User: The target is a DUF4440 domain-containing protein from Actinomycetes.

Target sequence: MPDRHSDEQHILSLEDLRYEAVLSSDFDAFAELCHEELVYAHSNGERDDLRGYVDKCRQGVYVYHRIDHPVDQVKILGDIALVLGEMQAELTIRGTRTELDNSALAVWIRVGTSWKLLAYQPTPKPVKAALGQRGPTASAGSTP

Starting nanobody, numbered sequentially: EVQLVESGGGLVQAGGSLRLSCVASGIILEMGIMAWYRQPPGNERDWVATIHHKLADYADSVKGRFTVSRDNAKNTLYLQMNSLEPEDTATYYCWDQSLEIWGQGTLVTVSS

In silico complex, binder last:
């Protein structure tokens, strides 16, 4: 059996593989890494289940060009692994090129002998505001 | 009962290449997660590479030099090792996640 570092190394390889799966458009590989009860959150506050996220990717709603996902910490507690890190990406959303700069939590759960992605929650990092640009109407809401 | 049998190890000079094979003797999860680990003499077993479908990931120490692949028709996992260094000397083990089984290992010795 591998030592205790091997479980962490395995989780890190699974994180690499799930991101590589969406980058290379191998959505069957992505889905097989996921638990059927996956909750995939987006930085705009919406959530997809596994089928919803994969369908959007297959339809070209999200097209990833680059993903950097450095890991700050892996915490393994029994059958649960928490991966704390960053997600920085260049992608096209509905035909518009954009960038993401998120902190990220991924939750993996062990089912039998396999680890499965159970939840993903990004949090957008603040964008620096331009200094000196303030208007009295700036507090008006935007569209949903 | 499924067994994994590694082969292809041996003595090679630094800068050389070897290809390791891991043959499964029974039913394994098709396209499932398999990995290579290695145990240097007197040390703990370390992760080398993982494959899932055609996607692969590697330890930093072997990136660009090692390639993991598989042939599902032959029930065989491969590790192509190029630009070998003395630090790659180890017993190499194949592992299958779904069955939680290891092979018996194949020794690779890289001489300077």
């Amino acid at each position: 059996m591998p030592d205790r570092h091997s479980d962490e190394q395995h989780i890190l390889s699974l994180e690499d593989l799930r991101y590589e799966a969406v980058l290379s458009s191998d959505f069957d590989a992505f889905a097989e890494l996921c638990h059927e009860e996956l909750v995939y959150a987006h930085s705009n506050g919406e959530r997809d289940d596994l089928r919803g996220y994969v369908d959007k990717c297959r339809q070209g709603v999200y097209v990833y060009h680059r993903i950097d996902h450095p890991v700050d910490q892996v915490k393994i507690l029994g059958d649960i692994a928490l991966v704390l890190g960053e997600m920085q990406a260049e992608l096209t959303i509905r035909g518009t090129r954009t960038e993401l700069d998120n902190s990220a939590l991924a939750v993996w759960i062990r089912v039998g002998t396999s680890w499965k992605l159970l939840a993903y929650q990004p949090t957008p990092k603040p964008v620096k505001a331009a200094l000196g640009q303030r208007g009295p109407t700036a507090s008006a809401g935007s569209t949903p | 009962e499924v067994q994994l049998v590694e082969s292809g190890g041996g003595l090679v000079q630094a800068g050389g290449s070897l290809r390791l094979s891991c043959v499964a003797s029974g039913i394994i999860l098709e396209m499932g997660i398999m990995a290579w680990y290695r145990q240097p003499p007197g040390n703990e077993r370390d992760w080398v590479a993982t494959i899932h479908h055609k996607l692969a990931d590697y330890a930093d120490s072997v990136k660009g030099r090692f390639t993991v692949s598989r042939d599902n028709a032959k029930n065989t996992l491969y590790l192509q090792m190029n630009s070998l260094e003395p630090e790659d000397t180890a017993t190499y083990y194949c592992w299958d996640q779904s069955l939680e089984i290891w092979g018996q290992g194949t020794l690779v010795t890289v001489s300077s």

Model: Every structure and binding outcome here is a computational prediction rather than a measurement.

User: Is mutating the binder's leucine 55 to threonine neutral for binding?

Model: No, it is predicted to be highly detrimental. Leu55, in CDR2, rests against the target's helical Glu20 and Ala21, whereas the variant cannot be placed reliably. Threonine is probably too short and polar to cover that patch, so Leu55 stays.

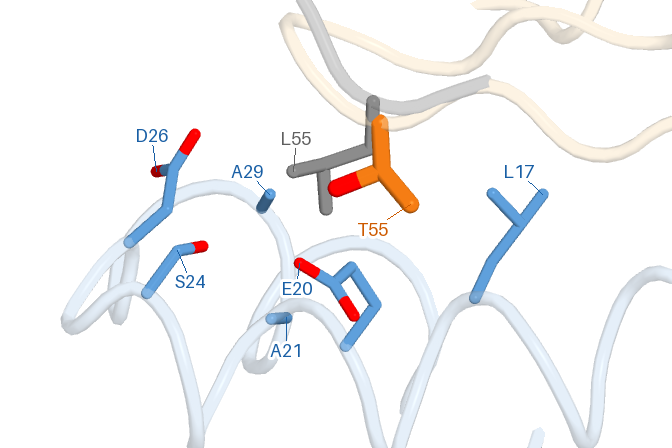
Leucine 55 to threonine, overlaid on the earlier pose near Glu20 and Ala21, with the old side chain gray, the new orange and target residues blue. These views use one predicted model apiece and draw its polar contacts as dashes; a bond that most other predictions lack is treated as absent in the text.

User: Does glutamate 100 to aspartate improve binding, or is it a liability?

Model: It greatly improves predicted binding and gives a new running best. This CDR3 residue loses its salt bridge to target Arg110 but still touches Thr113. Elsewhere, binder Tyr37 meets target Ser6, while binder Thr50 and Gln97 gain hydrogen bonds to Ser13 and the Trp115 backbone, respectively. The shorter side chain may let the whole binder settle better.

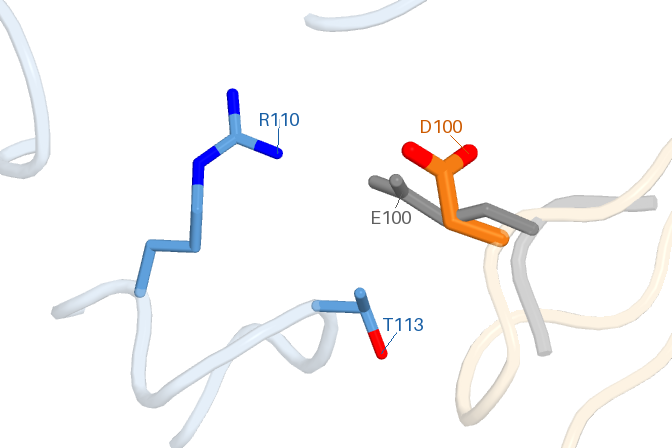
Glutamate 100 to aspartate, with target Arg110 and Thr113.

User: Is histidine 53 to lysine, with glutamine 97 to glutamate, deleterious?

Model: No, the pair is predicted to be advantageous, and both carry forward. In CDR2, Lys53 replaces a hydrogen bond to target Glu32 with a salt bridge. In CDR3, Glu97 loses the hydrogen bond to target Ser114 but keeps those to His10, Thr113 and Trp115, and fits closer against His10. Either mutation could be responsible.

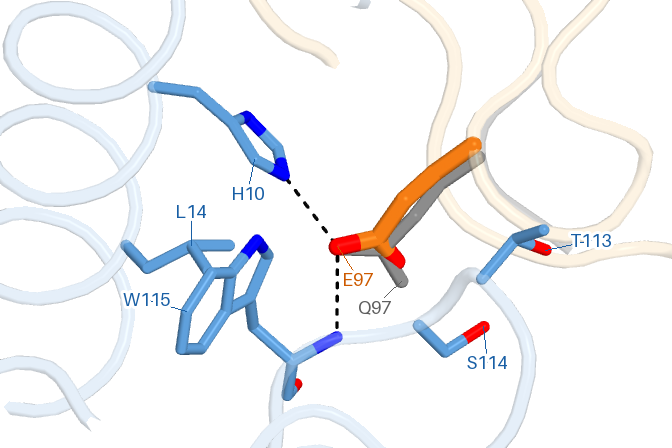
Glutamine 97 to glutamate, with target His10, Thr113, Ser114 and Trp115.

User: Would the leucine 99 to histidine variant bind better or worse than the running best?

Model: Neither; it is modelled as about the same and is not kept. Both side chains only graze target Thr113, so this CDR3 position probably contributes little.

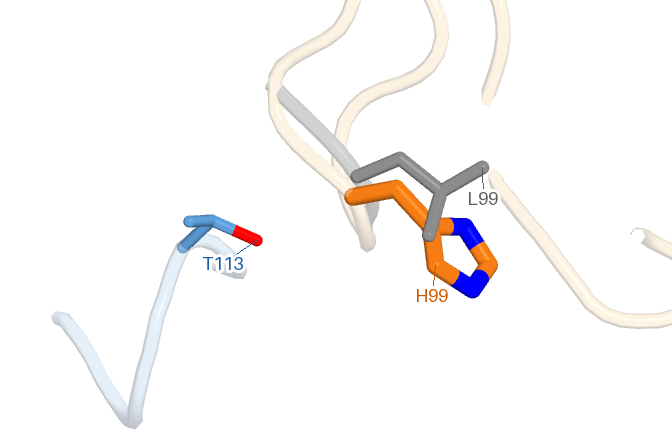
Leucine 99 to histidine, beside target Thr113.

User: What is the expected outcome of serine 98 to alanine?

Model: Probably unchanged binding, so Ser98 stays. This residue hydrogen-bonds to target Thr113 through its backbone, which alanine does equally well without a hydroxyl.

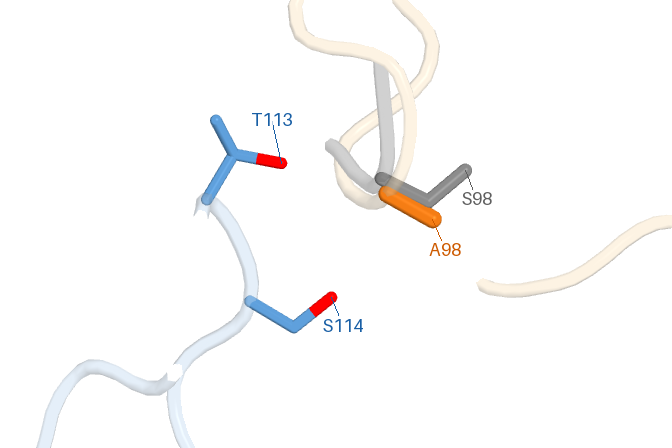
Serine 98 to alanine, with target Thr113 and Ser114.

User: Is aspartate 57 to glycine, with leucine 99 to glycine, a neutral change?

Model: No, it is predicted to be detrimental and is dropped. Gly57 removes a like charge beside target Asp16, but also most of the contact with Asp16 and Leu17. Gly99 still only brushes Thr113. Binder His52 loses its hold on target Ala29, and either glycine may make its loop too flexible.

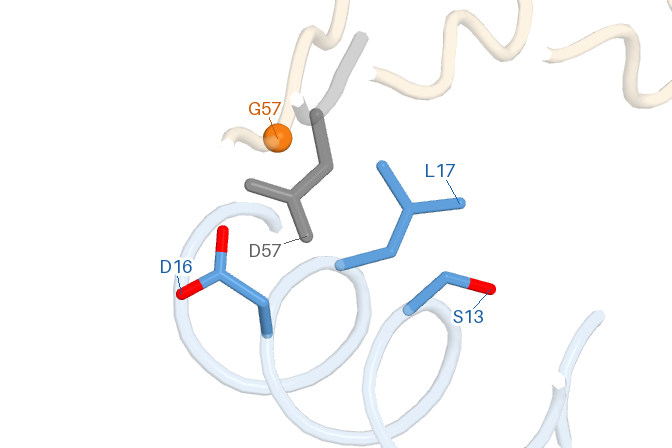
Aspartate 57 to glycine, with target Ser13, Asp16 and Leu17.

User: Does leucine 55 to phenylalanine, with aspartate 100 to asparagine, help or hurt?

Model: It is a predicted liability, so neither is kept. Phe55 extends beyond target Ala21 to Glu20, Ser24, Asp26 and Ala29, while Asn100 lacks the hydrogen bond that Asp100 makes here to the target's Met1 backbone. The ring may suit those largely polar neighbours poorly, or the lost bond may matter.

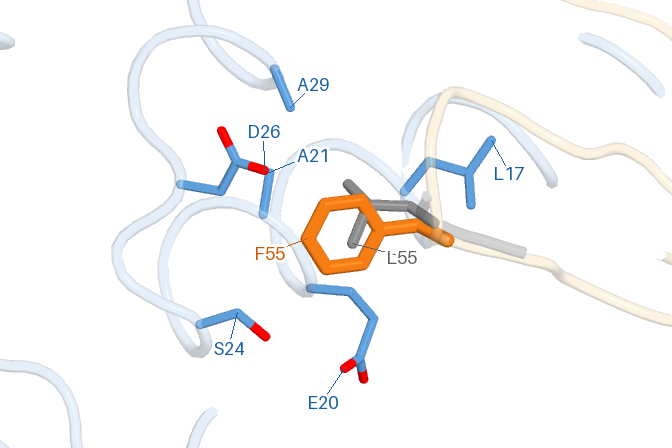
Leucine 55 to phenylalanine, with target Glu20, Ala21, Ser24, Asp26 and Ala29.

User: Is threonine 50 to aspartate, with aspartate 57 to glycine, deleterious?

Model: Yes, severely so in the prediction, and the pair is discarded. Asp50 keeps threonine's hydrogen bond to target Ser13 and its contact with Leu17, but Gly57 lets go of Asp16 and Leu17, and the binder sits differently. A charge against greasy Leu17 may compound the loss.

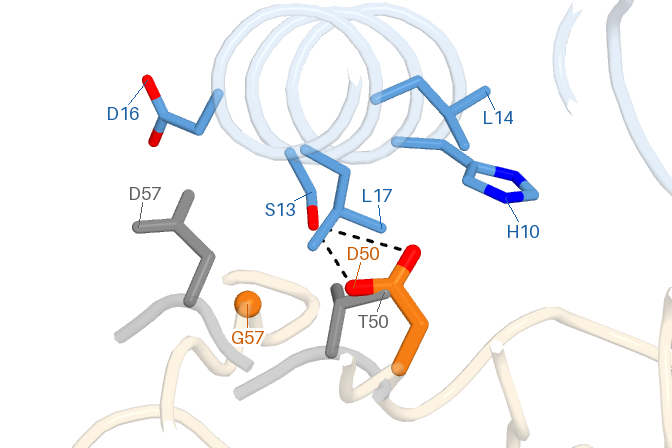
Threonine 50 to aspartate and aspartate 57 to glycine, with target Ser13, Asp16 and Leu17.

User: Would threonine 50 to isoleucine, with leucine 55 to glycine, bind better or worse?

Model: Far worse than the running best, by prediction, and no dependable binding arrangement emerges. Isoleucine lacks the hydroxyl that bonds to target Ser13, and glycine has no side chain to cover Ala21. Either loss could explain it, and neither mutation is kept.

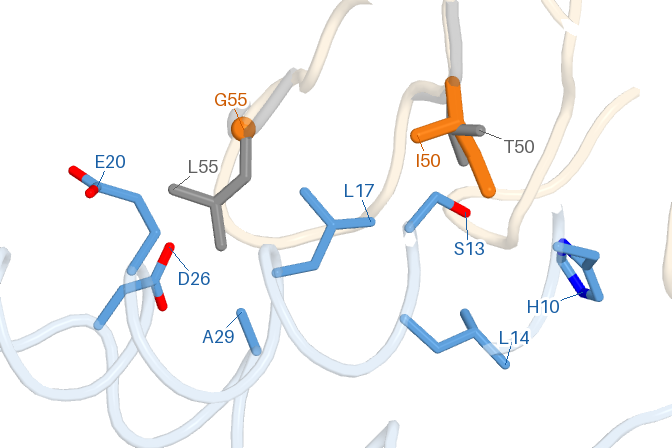
Threonine 50 to isoleucine and leucine 55 to glycine, overlaid on the earlier pose near target Ser13, Leu17 and Glu20.

User: What should be expected from histidine 52 to phenylalanine?

Model: Probably unchanged binding, so His52 stays. Phenylalanine cannot hydrogen-bond to the target's Ala29 backbone but still lies against Ala29, Glu32 and Leu33. Binder Thr50 and Asp57 slip off target Leu17. The ring's fit seems to matter more than its polarity.

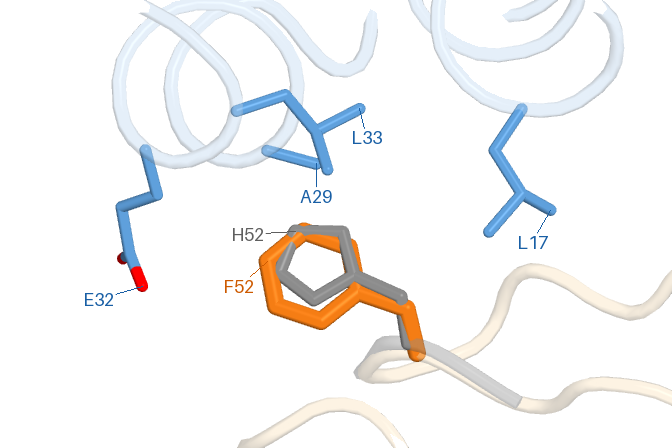
Histidine 52 to phenylalanine, with target Ala29, Glu32 and Leu33.

User: Is combining aspartate 57 to isoleucine, leucine 99 to tyrosine and aspartate 100 to serine neutral?

Model: Yes, it is predicted to be neutral, and none carries forward. Ile57 removes the repulsion with target Asp16 and extends contact to Ser13 and Glu20. Tyr99 remains peripheral, and Ser100 loses the bond to target Met1. Binder Thr50 and His52 lose hydrogen bonds too, so gains and losses may cancel.

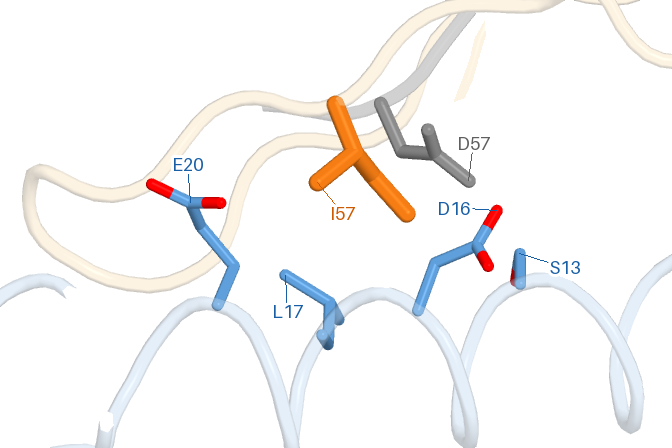
Aspartate 57 to isoleucine, with target Ser13, Asp16, Leu17 and Glu20.

User: Do lysine 54 to alanine, glutamate 97 to serine and serine 98 to aspartate together improve binding?

Model: No, they are a major predicted liability and are dropped. The complex can no longer be modelled with confidence. Lys54 has no lasting target contact, and Ser98 bonds through its backbone. Losing Glu97's reach to target His10 and Trp115 is therefore a plausible cause, though not an isolated one.

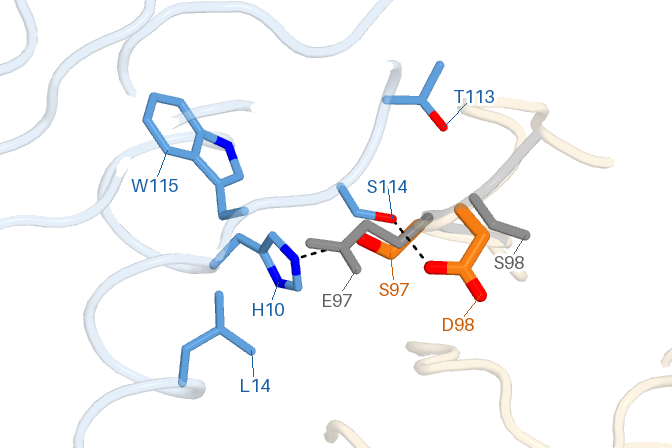
Glutamate 97 to serine and serine 98 to aspartate, with target His10, Thr113, Ser114 and Trp115.

User: Is the combination of isoleucine 33 to valine, histidine 52 to phenylalanine and alanine 56 to threonine deleterious?

Model: No, it is predicted to be advantageous and becomes the running best. In CDR1, Val33 nestles against target Leu14, which isoleucine only skimmed. Phe52 again loses histidine's hydrogen bond but covers Ala29, Glu32 and Leu33. Thr56, like alanine, hardly reaches Leu17, and binder Leu55 regains target Glu20. Phe52 alone is neutral, so the gain presumably involves one or both of the other mutations.

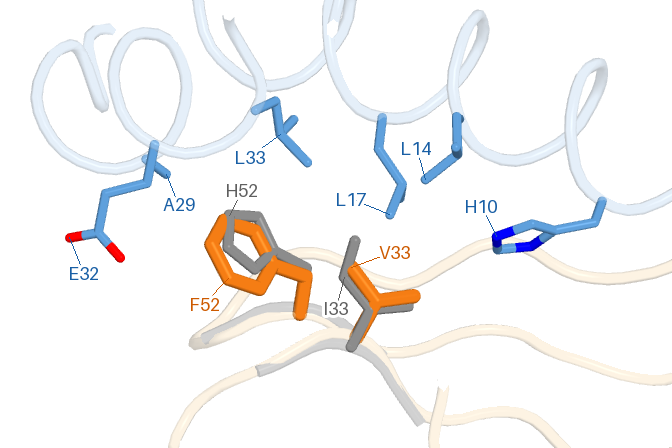
Isoleucine 33 to valine and histidine 52 to phenylalanine, with target Leu14, Ala29, Glu32 and Leu33.

User: Would valine 33 to leucine, phenylalanine 52 to isoleucine and leucine 55 to methionine bind better or worse?

Model: Far worse in the prediction, so none is kept. Leu33 of the binder touches target His10 instead of Leu14, Ile52 trades Ala29 for Leu17, and Met55 adds Ala29 to leucine's contacts. All remain hydrophobic, which suggests that shape matters here.

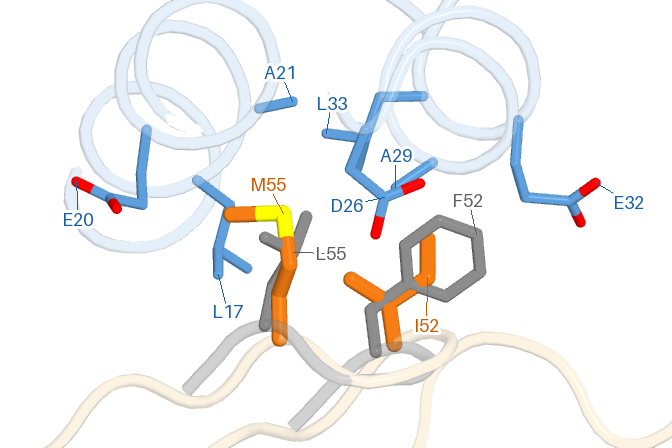
Phenylalanine 52 to isoleucine and leucine 55 to methionine, with target Leu17, Glu20, Ala21, Ala29 and Leu33.

User: What is the expected outcome of leucine 99 to threonine with aspartate 100 to tyrosine?

Model: Probably unchanged binding, and the running best stands. Thr99 is as marginal as leucine. Tyr100 keeps the contact with target Thr113 and adds a hydrogen bond to Asp7, with no evident benefit.

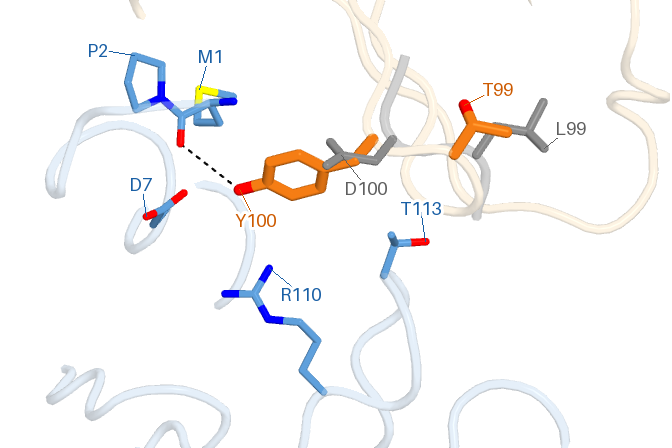
Leucine 99 to threonine and aspartate 100 to tyrosine, with target Asp7 and Thr113.

User: Is phenylalanine 52 to leucine, with leucine 55 to alanine, neutral?

Model: No, it is predicted to be very detrimental and is discarded. Leu52 touches the same target residues as the ring, but Ala55 abandons Glu20 and Ala21 and hardly reaches Leu17. This fits a need for bulk at binder position 55, though losing the ring may also count.

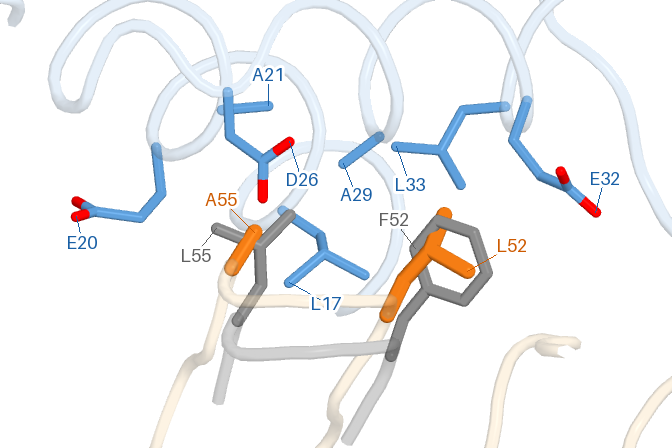
Phenylalanine 52 to leucine and leucine 55 to alanine, with target Leu17, Glu20, Ala21, Ala29 and Leu33.

User: Does lysine 53 to asparagine, with aspartate 100 to isoleucine, improve binding or harm it?

Model: It is a large predicted liability, and neither is kept. Asn53 loses the salt bridge to target Glu32 and draws away from Ala29, while Ile100 still touches Thr113. The lost charge pair is the visible suspect, but isoleucine could contribute.

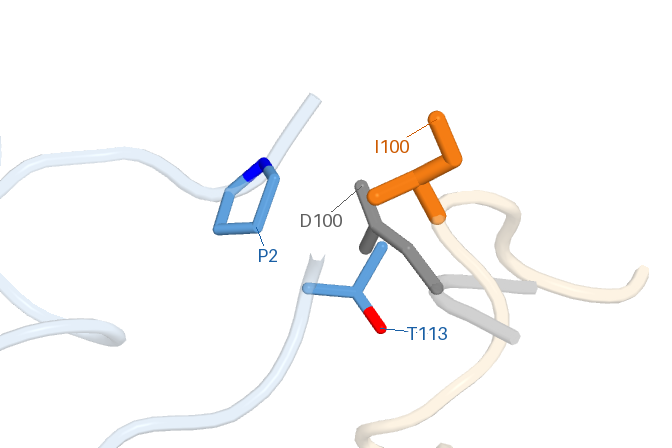
Aspartate 100 to isoleucine, with target Pro2 and Thr113.

User: Which design is best overall, and what does this target want?

Model: The best design carries Val33, Phe52, Lys53, Thr56, Glu97 and Asp100. It has a confidently modelled interface and is predicted to bind far better than the start.

Final sequence: EVQLVESGGGLVQAGGSLRLSCVASGIILEMGVMAWYRQPPGNERDWVATIFKKLTDYADSVKGRFTVSRDNAKNTLYLQMNSLEPEDTATYYCWDESLDIWGQGTLVTVSS

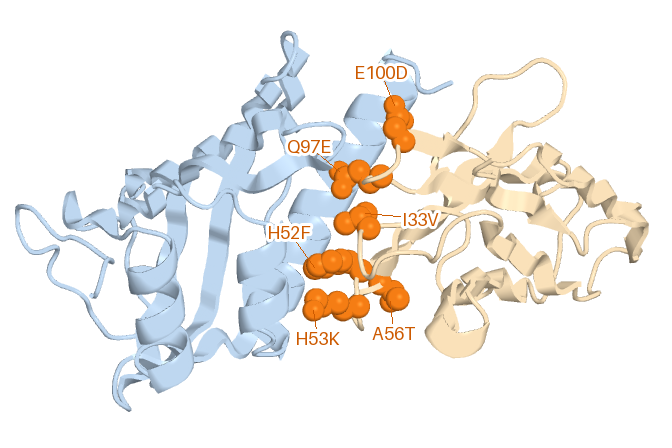
The final complex, with the target pale blue, the binder pale orange and side chains that differ from the start as orange spheres.

On the target's helices, the predictions favor binder Leu55 against Leu17, Glu20 and Ala21, an aromatic ring at 52 over Ala29 and Leu33, and Lys53 paired with Glu32. They also favor compact Val33 against Leu14 and Thr50 bonded to Ser13, while framework Trp47 holds Gln9 and Ser13.

In CDR3, they favor Glu97 linking target His10 to Thr113 and Trp115, and aspartate over glutamate at 100. Binder position 99 seems tolerant, and position 98 accepts alanine because its backbone makes the bond.

They argue against shrinking Leu55. With less certainty, since these mutations come in combinations, they also disfavor glycine at 57, aliphatic residues at 52, and short neutral replacements for Lys53 or Glu97.